Reading an Antibody Interface on the Ribonuclease VapC

The most distinctive residue of this site is an aspartate on a short loop, just after a glycine: a negative charge that an antibody can meet with a positive one. It belongs to the ribonuclease VapC from Coraliomargarita, a member of a family known as the toxin halves of bacterial toxin–antitoxin pairs. The binder is an antibody Fv, a heavy-chain and a light-chain variable domain.

Target sequence: MILDTCFLIDLQREARKSERGRATDFLQMHADAAFSISVISVTEFLEGFAEPGEGERLLRAYTRINLDSKVAGQAARIRRDLRLEGDLIGDFDILIAATALSESLPLVTRNVSEFSRIKGLELIAY
Starting design: VH: QVQLVQSGAEVKKPGSSVKVSCKASGGNFDEQVFIWVRQAPGQGLEWMGRIATYRGTTNYAQKFQGRVTITADKSTTTAYMELSSLRSEDTAVYYCARLFRDGPYRAIADWGQGTLVTVSS VL: DIQMTQSPSTLSASVGDRVTITCRASQSIDYRLAWYQQKPGKAPKLLIYKASSLYSGVPSRFSGSGSGTEFTLTISSLQPDDFATYYCQQDLDYPFTFGQGTKLEIK

The predicted pose of the binder on its target:
Amino acid sequence: MILDTCFLIDLQREARKSERGRATDFLQMHADAAFSISVISVTEFLEGFAEPGEGERLLRAYTRINLDSKVAGQAARIRRDLRLEGDLIGDFDILIAATALSESLPLVTRNVSEFSRIKGLELIAY
Amino acid sequence: QVQLVQSGAEVKKPGSSVKVSCKASGGNFDEQVFIWVRQAPGQGLEWMGRIATYRGTTNYAQKFQGRVTITADKSTTTAYMELSSLRSEDTAVYYCARLFRDGPYRAIADWGQGTLVTVSS
Amino acid sequence: DIQMTQSPSTLSASVGDRVTITCRASQSIDYRLAWYQQKPGKAPKLLIYKASSLYSGVPSRFSGSGSGTEFTLTISSLQPDDFATYYCQQDLDYPFTFGQGTKLEIK
Repeated sequence: MILDTCFLIDLQREARKSERGRATDFLQMHADAAFSISVISVTEFLEGFAEPGEGERLLRAYTRINLDSKVAGQAARIRRDLRLEGDLIGDFDILIAATALSESLPLVTRNVSEFSRIKGLELIAY
Repeated sequence: QVQLVQSGAEVKKPGSSVKVSCKASGGNFDEQVFIWVRQAPGQGLEWMGRIATYRGTTNYAQKFQGRVTITADKSTTTAYMELSSLRSEDTAVYYCARLFRDGPYRAIADWGQGTLVTVSS
Repeated sequence: DIQMTQSPSTLSASVGDRVTITCRASQSIDYRLAWYQQKPGKAPKLLIYKASSLYSGVPSRFSGSGSGTEFTLTISSLQPDDFATYYCQQDLDYPFTFGQGTKLEIK
């Protein structure tokens, strides 16, 4: 499964407050699953830390998927299709979705309405 | 500079259908998203549905699902909205409009003049 | 559906006044909000998109602000041409619902 950026942010907030929430519950429900993240989510998540080392430690549990030319090409098709449909989403979200499609992995997200605009993307809500 | 010219006013009986046309001039019809909005007398704006001419993809408000059909004809650069099983509550001015976009943000910039549809027994 | 609630329903003001109209969303819509002006017998006109971006040709006395669930339209100095009905609209999810309108009347 690929986790989106909002999942990572929600999980960190829940941990800081010592509160069980949607992200924590999801991880516990899927304790035996392998989780991956796009390098785009690494960028977005680490931006929130004054000390990058703290953010890097939190991300060690996840397999990172690099952005390559295949992913970029797929992102370009998604971006063009969504623009012409009048349903464009943010560019980083497009790159994350293209990563999930290239890996044939479901994307875990709470933003189901936006990501559902992308044909062939399997979504798991949290 | 897109101009949207709609068909004329209509008077209809309950249970019948109406099809309103929206002729687009200017702009690139093949890359447009057309939106239909209605306004009952003395009331606010109500979003009905849209069509993207690119692949003919439509979305309808739940209230109109099953009664509304939105189409586009590239050869005549005309969008259409058909509303069936008309009731007196469907008396309204029906607007066609064109989507304005700035990246992922959306609004309605170009509006037709409106078409009054009156449903009376 | 995302509910959009405007206040006030009617506002009386004089030429030269500063007025503020509020729009509230039933859930966070980020910056996905537009404002429209409509005069009797006319189609609406786009004023503001992306919560605060002024549409081309709209006078600078119009401004928008807010994010999330709370948004405002401000007219800094009312002109005679500004007496109309104003609508907000969200563009996050279909259907792109409008607020119920605010009628701005001359005092």

Numbering runs sequentially along each chain. The aspartate is target Asp87. Around it lie a helical stretch from Arg80 to Glu85, the loop from Gly86 to Gly90, and Glu114, Arg117 and Lys119. In the starting model, heavy-chain Arg50 and Arg106 both form salt bridges with Asp87, and light-chain Tyr94 hydrogen-bonds to it. The binding loops are called H1 to H3 and L1 to L3.

All structures and rankings here are computed, not measured. Each variant is compared with the running best and replaces it only by ranking higher.

1. What happens when heavy-chain R50K (H2) and R101L (H3) join light-chain R32I (L1) and Y94I (L3)? Arg50 bonds to Asp87 and to the backbone of Glu85, Arg101 hydrogen-bonds to the backbone of Arg83, light-chain Arg32 pairs with Glu114, and Tyr94 bonds to Asp87.
Prediction: the variant ranks lower, so the running best stays. Lys50 keeps both of Arg50's contacts, and Leu101 rests against Arg83 and Leu88. Both isoleucines lose their steady contacts, and Arg106 loses its salt bridge with Asp87. A likely reason is that isoleucine can neither pair with Glu114 nor hydrogen-bond to Asp87.

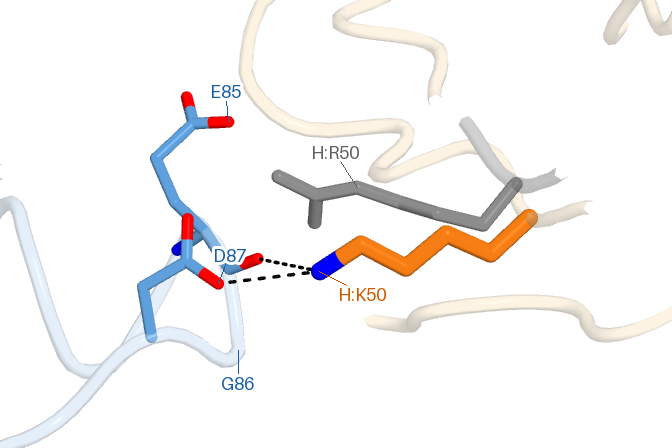
Heavy-chain R50K, old side chain in gray and new one in orange, with target Glu85, Gly86 and Asp87 in blue. Dashes in these pictures mark polar contacts in a single prediction; the text goes by what most predictions agree on, which may be fewer bonds.

2. Can heavy-chain G103R (H3) be combined with light-chain D93G (L3)? Gly103 only grazes target Leu88, and Asp93 lies at the edge of Ser113 and Arg117.
Prediction: this ranks far lower, and the running best is unchanged. The model does not settle on a reliable arrangement, so no new contacts can be read. Perhaps a long charged side chain is too large where glycine had none.

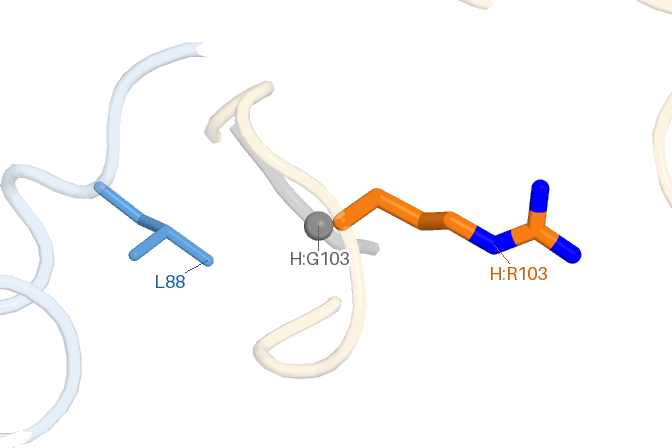
Heavy-chain G103R near target Leu88.

3. How do four heavy-chain mutations fare together: Q32D (H1), R55Y (H2), L99Q and R101N (both H3)? Gln32 has no steady contact, Arg55 forms a salt bridge with Asp81, Leu99 lies against Gly86, and Arg101 bonds to the backbone of Arg83.
Prediction: it ranks level with the running best, which is kept. Tyr55 hydrogen-bonds to Asp81 and touches Leu84 and Glu85, Gln99 bonds to the backbone of Gly86, and Asn101 keeps the Arg83 bond. Asp32 still touches nothing steadily. Arg106 gains Glu114 and the backbone of Leu88 but gives up the backbone of Gly86, while Tyr54 loses its bond to Asp81 and its contact with Glu85. Gains and losses probably offset each other.

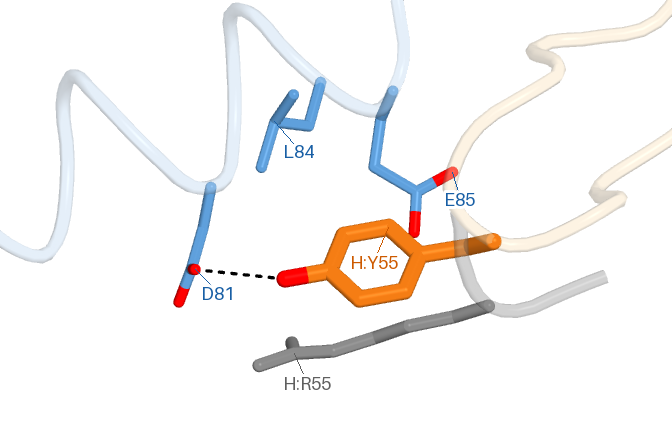
Heavy-chain R55Y with target Asp81, Leu84 and Glu85.

4. What if heavy-chain G103F (H3) is paired with light-chain R32S (L1)? Gly103 sits lightly by Leu88, and Arg32 holds a salt bridge with Glu114.
Prediction: the variant ranks far lower and the running best stands. Its placement is too uncertain to give contacts. Serine has no charge to offer Glu114, and phenylalanine is much bulkier than glycine; either could contribute.

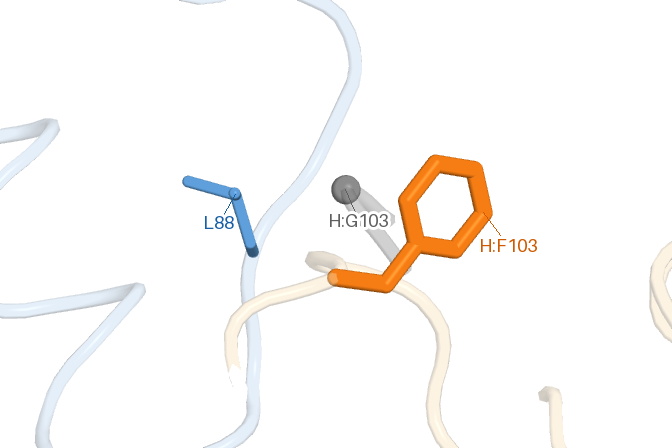
Heavy-chain G103F near target Leu88.

5. Do heavy-chain A52L (H2), L99N and R106Y (both H3) work alongside light-chain Y94G (L3)? Ala52 touches Glu85 and Leu99 touches Gly86. Arg106 pairs with Asp87 and bonds to the backbone of Gly86, though its charge also lies close to that of Arg117. Tyr94 bonds to Asp87.
Prediction: far lower is where this ranks, leaving the running best in place. No dependable contacts emerge. One plausible cause is that Asp87 loses a positive partner at 106 and a hydrogen-bonding side chain at 94.

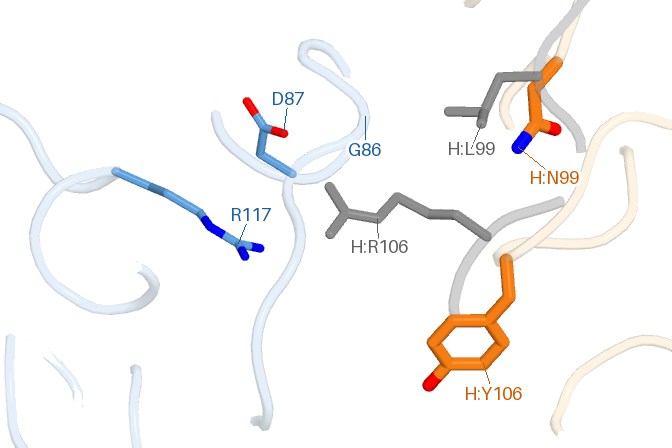
Heavy-chain R106Y and L99N, laid onto the earlier design's pose, with target Gly86, Asp87 and Arg117.

6. Can the heavy chain take R50H, A52R and Y54L in H2 together with R101S in H3? Arg50 serves Asp87 and the backbone of Glu85, Ala52 touches Glu85, Tyr54 bonds to Asp81 and leans on Leu84 and Glu85, and Arg101 bonds to the backbone of Arg83.
Prediction: it ranks far lower, so the running best carries on. The modelled pose is not trustworthy enough to describe. Histidine is a weaker source of positive charge than arginine, which may leave Asp87 poorly matched, but four mutations cannot be separated.

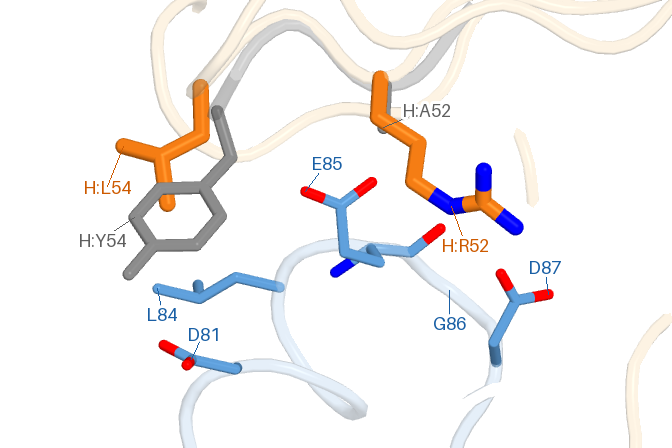
Heavy-chain A52R and Y54L, laid onto the earlier design's pose, with target Asp81, Leu84, Glu85, Gly86 and Asp87.

7. Is a larger aromatic ring useful in H2, as heavy-chain Y54W, when light-chain D93G (L3) comes with it? Tyr54 bonds to Asp81 and lies against Leu84 and Glu85; Asp93 is only marginally near Ser113 and Arg117.
Prediction: the pair ranks far lower than the running best, which remains. The interface is not resolved with confidence. Tryptophan's extra bulk may be awkward here, and D93G also removes a negative charge near Arg117.

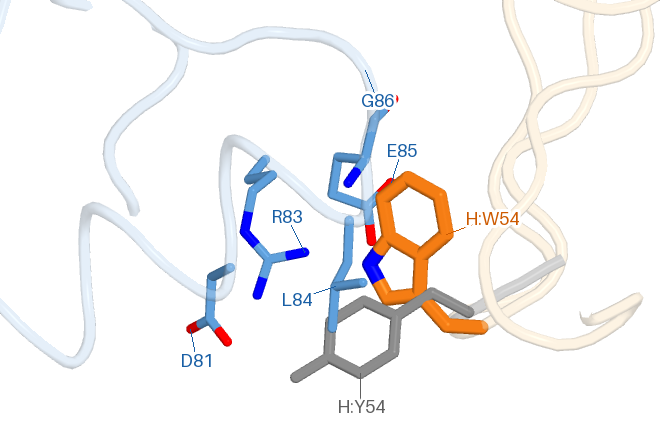
Heavy-chain Y54W, laid onto the earlier design's pose, with target Asp81, Arg83, Leu84, Glu85 and Gly86.

8. What do heavy-chain E31F (H1) and light-chain Y94R (L3) do together? Glu31 rests on Leu84, and Tyr94 contacts Asp87 and hydrogen-bonds to it.
Prediction: a far lower rank, with the running best retained. Again the model offers no firm contacts. On polarity and charge alone, phenylalanine could suit Leu84 and arginine could suit Asp87, so the contacts leave this result unexplained.

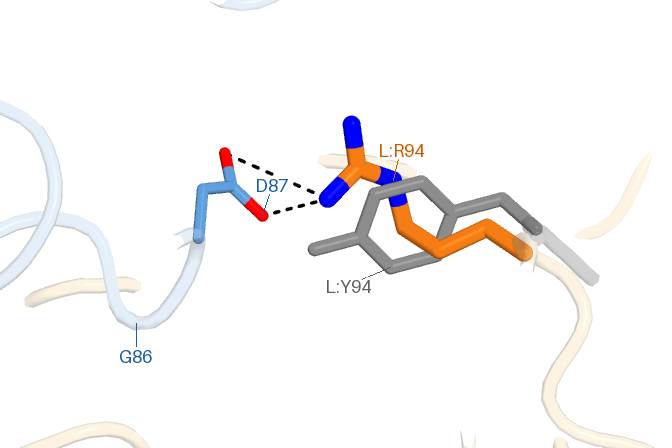
Light-chain Y94R with target Gly86 and Asp87.

9. How does H3 respond to heavy-chain G103V and P104H side by side? Gly103 lightly meets Leu88, while Pro104 lies against Ile89.
Prediction: the variant ranks far lower; the running best is untouched. Where the new side chains sit is unclear. Histidine is more polar than proline and so probably a poorer match for Ile89, and valine adds bulk at 103.

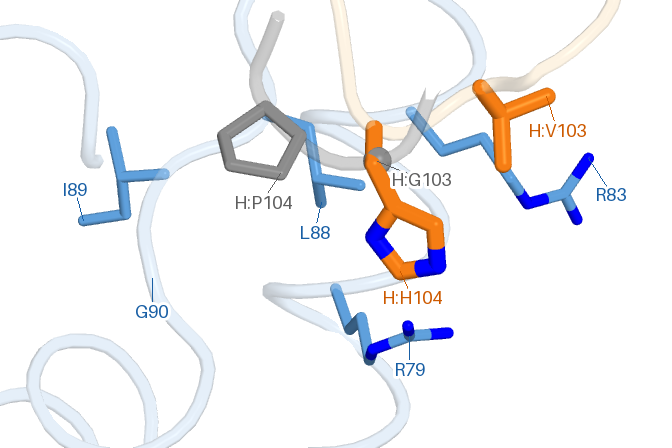
Heavy-chain P104H and G103V with target Arg79, Arg83, Leu88, Ile89 and Gly90.

10. Can hydrophobic side chains stand in for polar ones, with heavy-chain R50F (H2) and light-chain Y94V (L3)? Arg50 pairs with Asp87 and bonds to the backbone of Glu85, and Tyr94 also bonds to Asp87.
Prediction: this ranks far lower, and the running best holds. No reliable set of contacts results. Neither phenylalanine nor valine can answer the charge of Asp87, which is the likeliest reason.

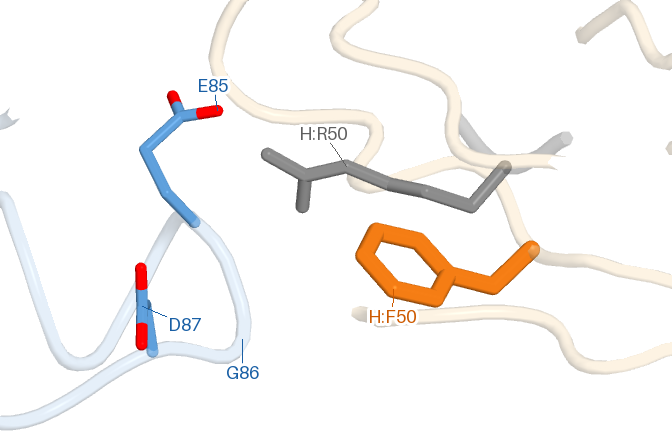
Heavy-chain R50F with target Glu85, Gly86 and Asp87.

11. What follows from heavy-chain T57H (H2) with light-chain Y94R (L3)? Thr57 hydrogen-bonds to Glu85, and Tyr94 bonds to Asp87.
Prediction: the variant ranks lower, though not drastically, and the running best stays. His57 keeps the Glu85 bond and adds contact, Arg94 forms a salt bridge with Asp87, and Arg50 gains one with Glu85. Arg106, however, loses its salt bridge with Asp87, and Tyr54 loses Asp81 and Glu85. Arg94 may be competing with Arg106 for the same negative charge.

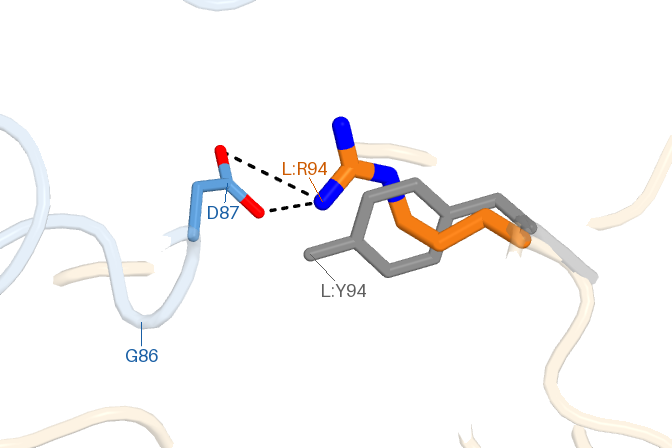
Light-chain Y94R with target Gly86 and Asp87.

12. Can heavy-chain Y54I and R55G (H2) be made together with L99N and R106G (H3)? Tyr54 bonds to Asp81 and touches Leu84 and Glu85, Arg55 pairs with Asp81, Leu99 touches Gly86, and Arg106 pairs with Asp87 and bonds to the backbone of Gly86.
Prediction: it ranks far lower, and the running best is kept. The computed complex is too uncertain to read. Two positive charges facing two aspartates disappear at once, a probable but not isolated cause.

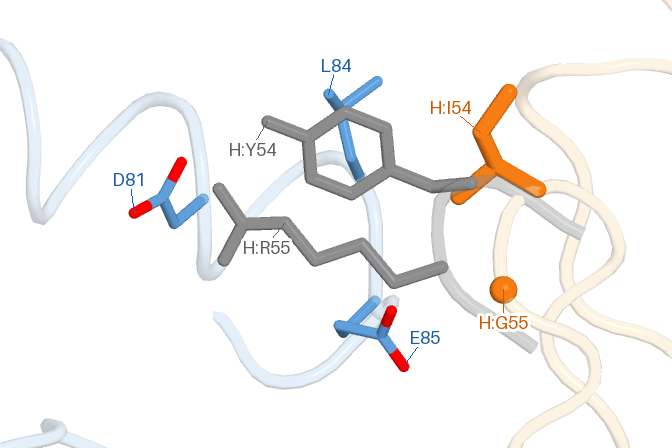
Heavy-chain Y54I and R55G with target Asp81, Leu84 and Glu85.

13. What changes with heavy-chain R101K (H3) and light-chain L92G (L3)? Arg101's side chain bonds to the backbone of Arg83, whereas Leu92 uses its own backbone to bond to Arg117.
Prediction: no real difference in rank, so the running best remains. Lys101 and Gly92 each preserve the earlier bond. That makes sense: lysine can still hydrogen-bond, and a backbone bond need not depend on the side chain.

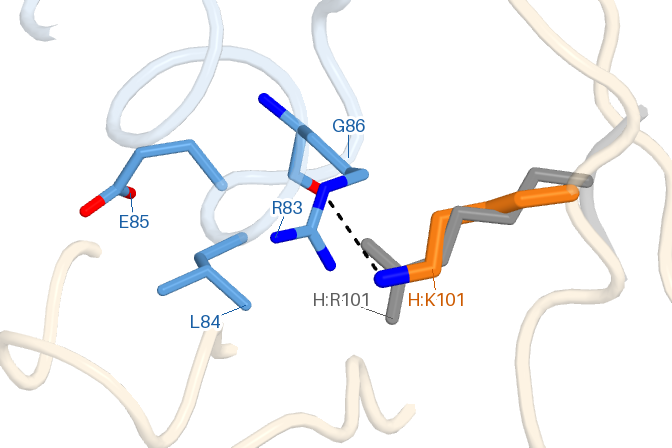
Heavy-chain R101K with target Arg83, Leu84, Glu85 and Gly86.

14. And heavy-chain R101Q with A109G, both in H3? Arg101 bonds to the backbone of Arg83; Ala109 has no steady contact with the target.
Prediction: the variant ranks higher and becomes the running best. Gln101 bonds to the backbones of Arg83, Asp87 and Leu88 and touches Gly86 and Leu88, while Gly109 remains out of contact. Glu31 gains a salt bridge with Arg80; Tyr54 loses Glu85, and Leu92 loses its backbone bond to Arg117. An uncharged polar side chain seems well suited to these backbone groups, though the two mutations are not separated.

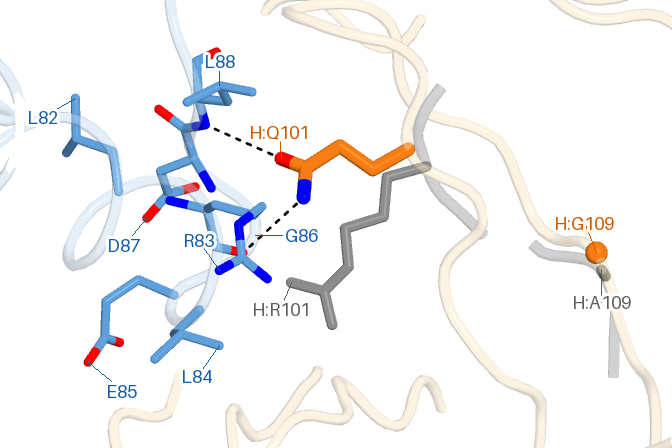
Heavy-chain R101Q and A109G with target Leu82, Arg83, Leu84, Glu85, Gly86, Asp87 and Leu88.

15. Does this new running best accept heavy-chain V33W (H1) and T57K (H2)? Val33 makes only slight contact with Leu84, Glu85 and Gly86, and Thr57 hydrogen-bonds to Glu85.
Prediction: it ranks far lower, so the design from paragraph 14 stays. Trp33 bonds to the backbone of Leu84 and lies against Leu84, Glu85 and Gly86; Lys57 touches Glu85 and pairs with Asp87. Tyr54 touches Asp81, and Leu92 regains its backbone bond to Arg117. Gln101 loses its bonds to the backbones of Asp87 and Leu88. Tryptophan's size may cause that shift, but the contacts do not fully explain so large a drop.

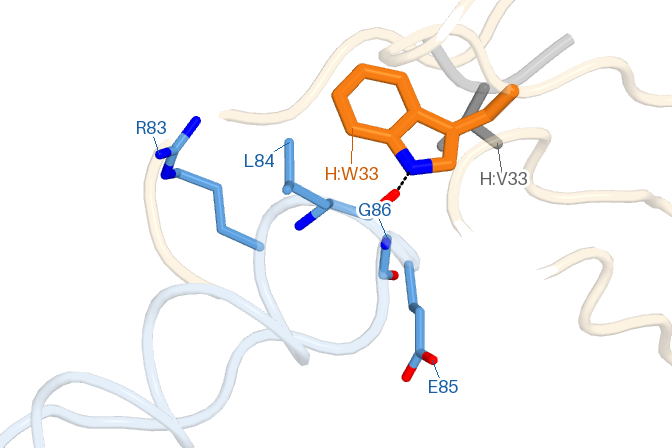
Heavy-chain V33W with target Arg83, Leu84, Glu85 and Gly86.

16. What about heavy-chain Y54I (H2), L99Y and P104I (both H3) with light-chain D93T (L3)? Tyr54 bonds to Asp81 and touches Leu84, Leu99 touches Gly86, Pro104 touches Ile89, and Asp93 has no steady contact.
Prediction: the variant ranks lower, and the running best stands. Ile54 keeps Leu84, and Ile104 reaches both Leu88 and Ile89, but Tyr99 and Thr93 have no steady contact. Gln101 loses the backbones of Asp87 and Leu88, and light-chain Arg32 loses Glu114. The added nonpolar contact probably does not repay these polar losses.

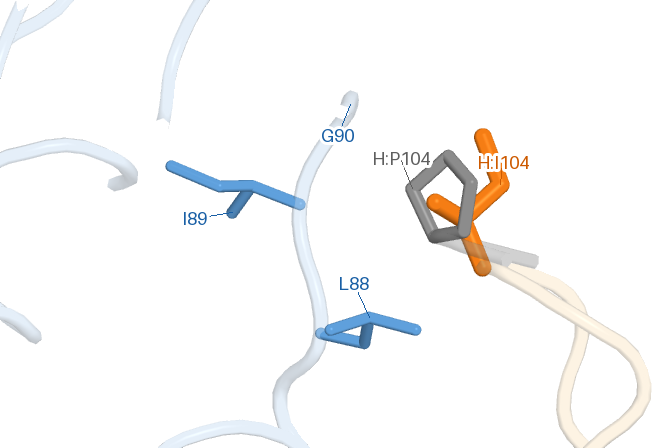
Heavy-chain P104I with target Leu88, Ile89 and Gly90.

17. Finally, how do heavy-chain T53V and Y54A (H2) combine with light-chain R32K (L1) and L92K (L3)? Thr53 has no steady contact, Tyr54 bonds to Asp81 and touches Leu84, Arg32 pairs with Glu114, and Leu92 is marginally near Arg117.
Prediction: this ranks higher and becomes the running best. Ala54 still touches Leu84, Lys32 keeps the salt bridge, Val53 stays out of contact, and Lys92 remains marginal. The Lys32 result fits simple charge matching, but the contacts at these four positions show no clear source for the gain.

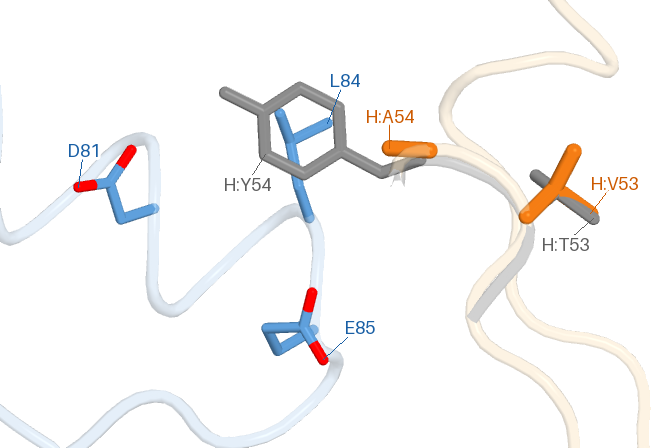
Heavy-chain Y54A and T53V with target Asp81, Leu84 and Glu85.

The variant in paragraph 17 is the overall best and is predicted to rank far higher than the starting design. Relative to the start it carries heavy-chain T53V, Y54A, R101Q and A109G and light-chain R32K and L92K.

Final design: VH: QVQLVQSGAEVKKPGSSVKVSCKASGGNFDEQVFIWVRQAPGQGLEWMGRIAVARGTTNYAQKFQGRVTITADKSTTTAYMELSSLRSEDTAVYYCARLFQDGPYRAIGDWGQGTLVTVSS VL: DIQMTQSPSTLSASVGDRVTITCRASQSIDYKLAWYQQKPGKAPKLLIYKASSLYSGVPSRFSGSGSGTEFTLTISSLQPDDFATYYCQQDKDYPFTFGQGTKLEIK

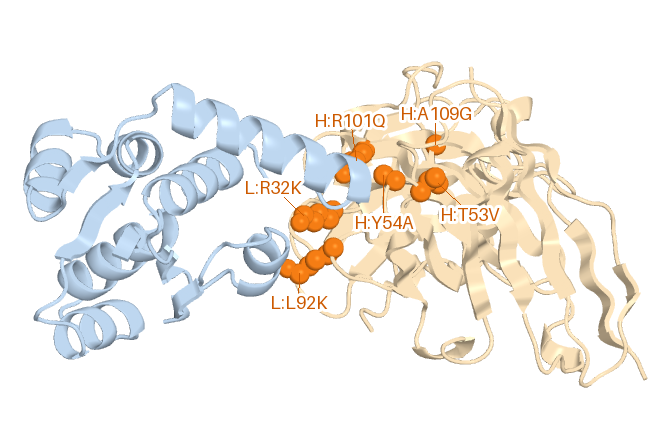
The whole final complex, target in pale blue and binder in pale orange, with side chains that differ from the start shown as orange spheres.

What this target wants from a binder

The predictions favor positive charge facing Asp87. Heavy-chain Arg50 and Arg106 supply it in the final model; lysine at 50 keeps the contacts, while every variant with an uncharged or weakly charged replacement at either position ranks far lower, always alongside other mutations. Light-chain position 32 likewise favors arginine or lysine for Glu114, and heavy-chain Glu31 suits Arg80 and Arg83.

Heavy-chain position 101 favors a polar side chain that can reach the loop's backbone. Glutamine appears in the higher-ranking variant, lysine and asparagine in level ones, leucine and serine in lower ones. Light-chain Tyr94 is best kept, since isoleucine, glycine, valine and arginine all appear only in lower-ranking variants.

Space matters too. Gly103 looks worth keeping: arginine, phenylalanine and valine there all accompany far lower ranks. Small Ala52 beside Glu85 and nonpolar Pro104 beside Ile89 also look sensible. Tyr54, despite its bond to Asp81, is not essential, because alanine is carried into the best design. Arg55 is less settled: it ends near Lys119, a like charge, and tyrosine there belongs to a level variant.

The main things to avoid are removing charges that face Asp87 or Glu114, and adding bulk at Gly103. Because mutations were always combined, these are leanings rather than proofs, and laboratory binding remains unknown.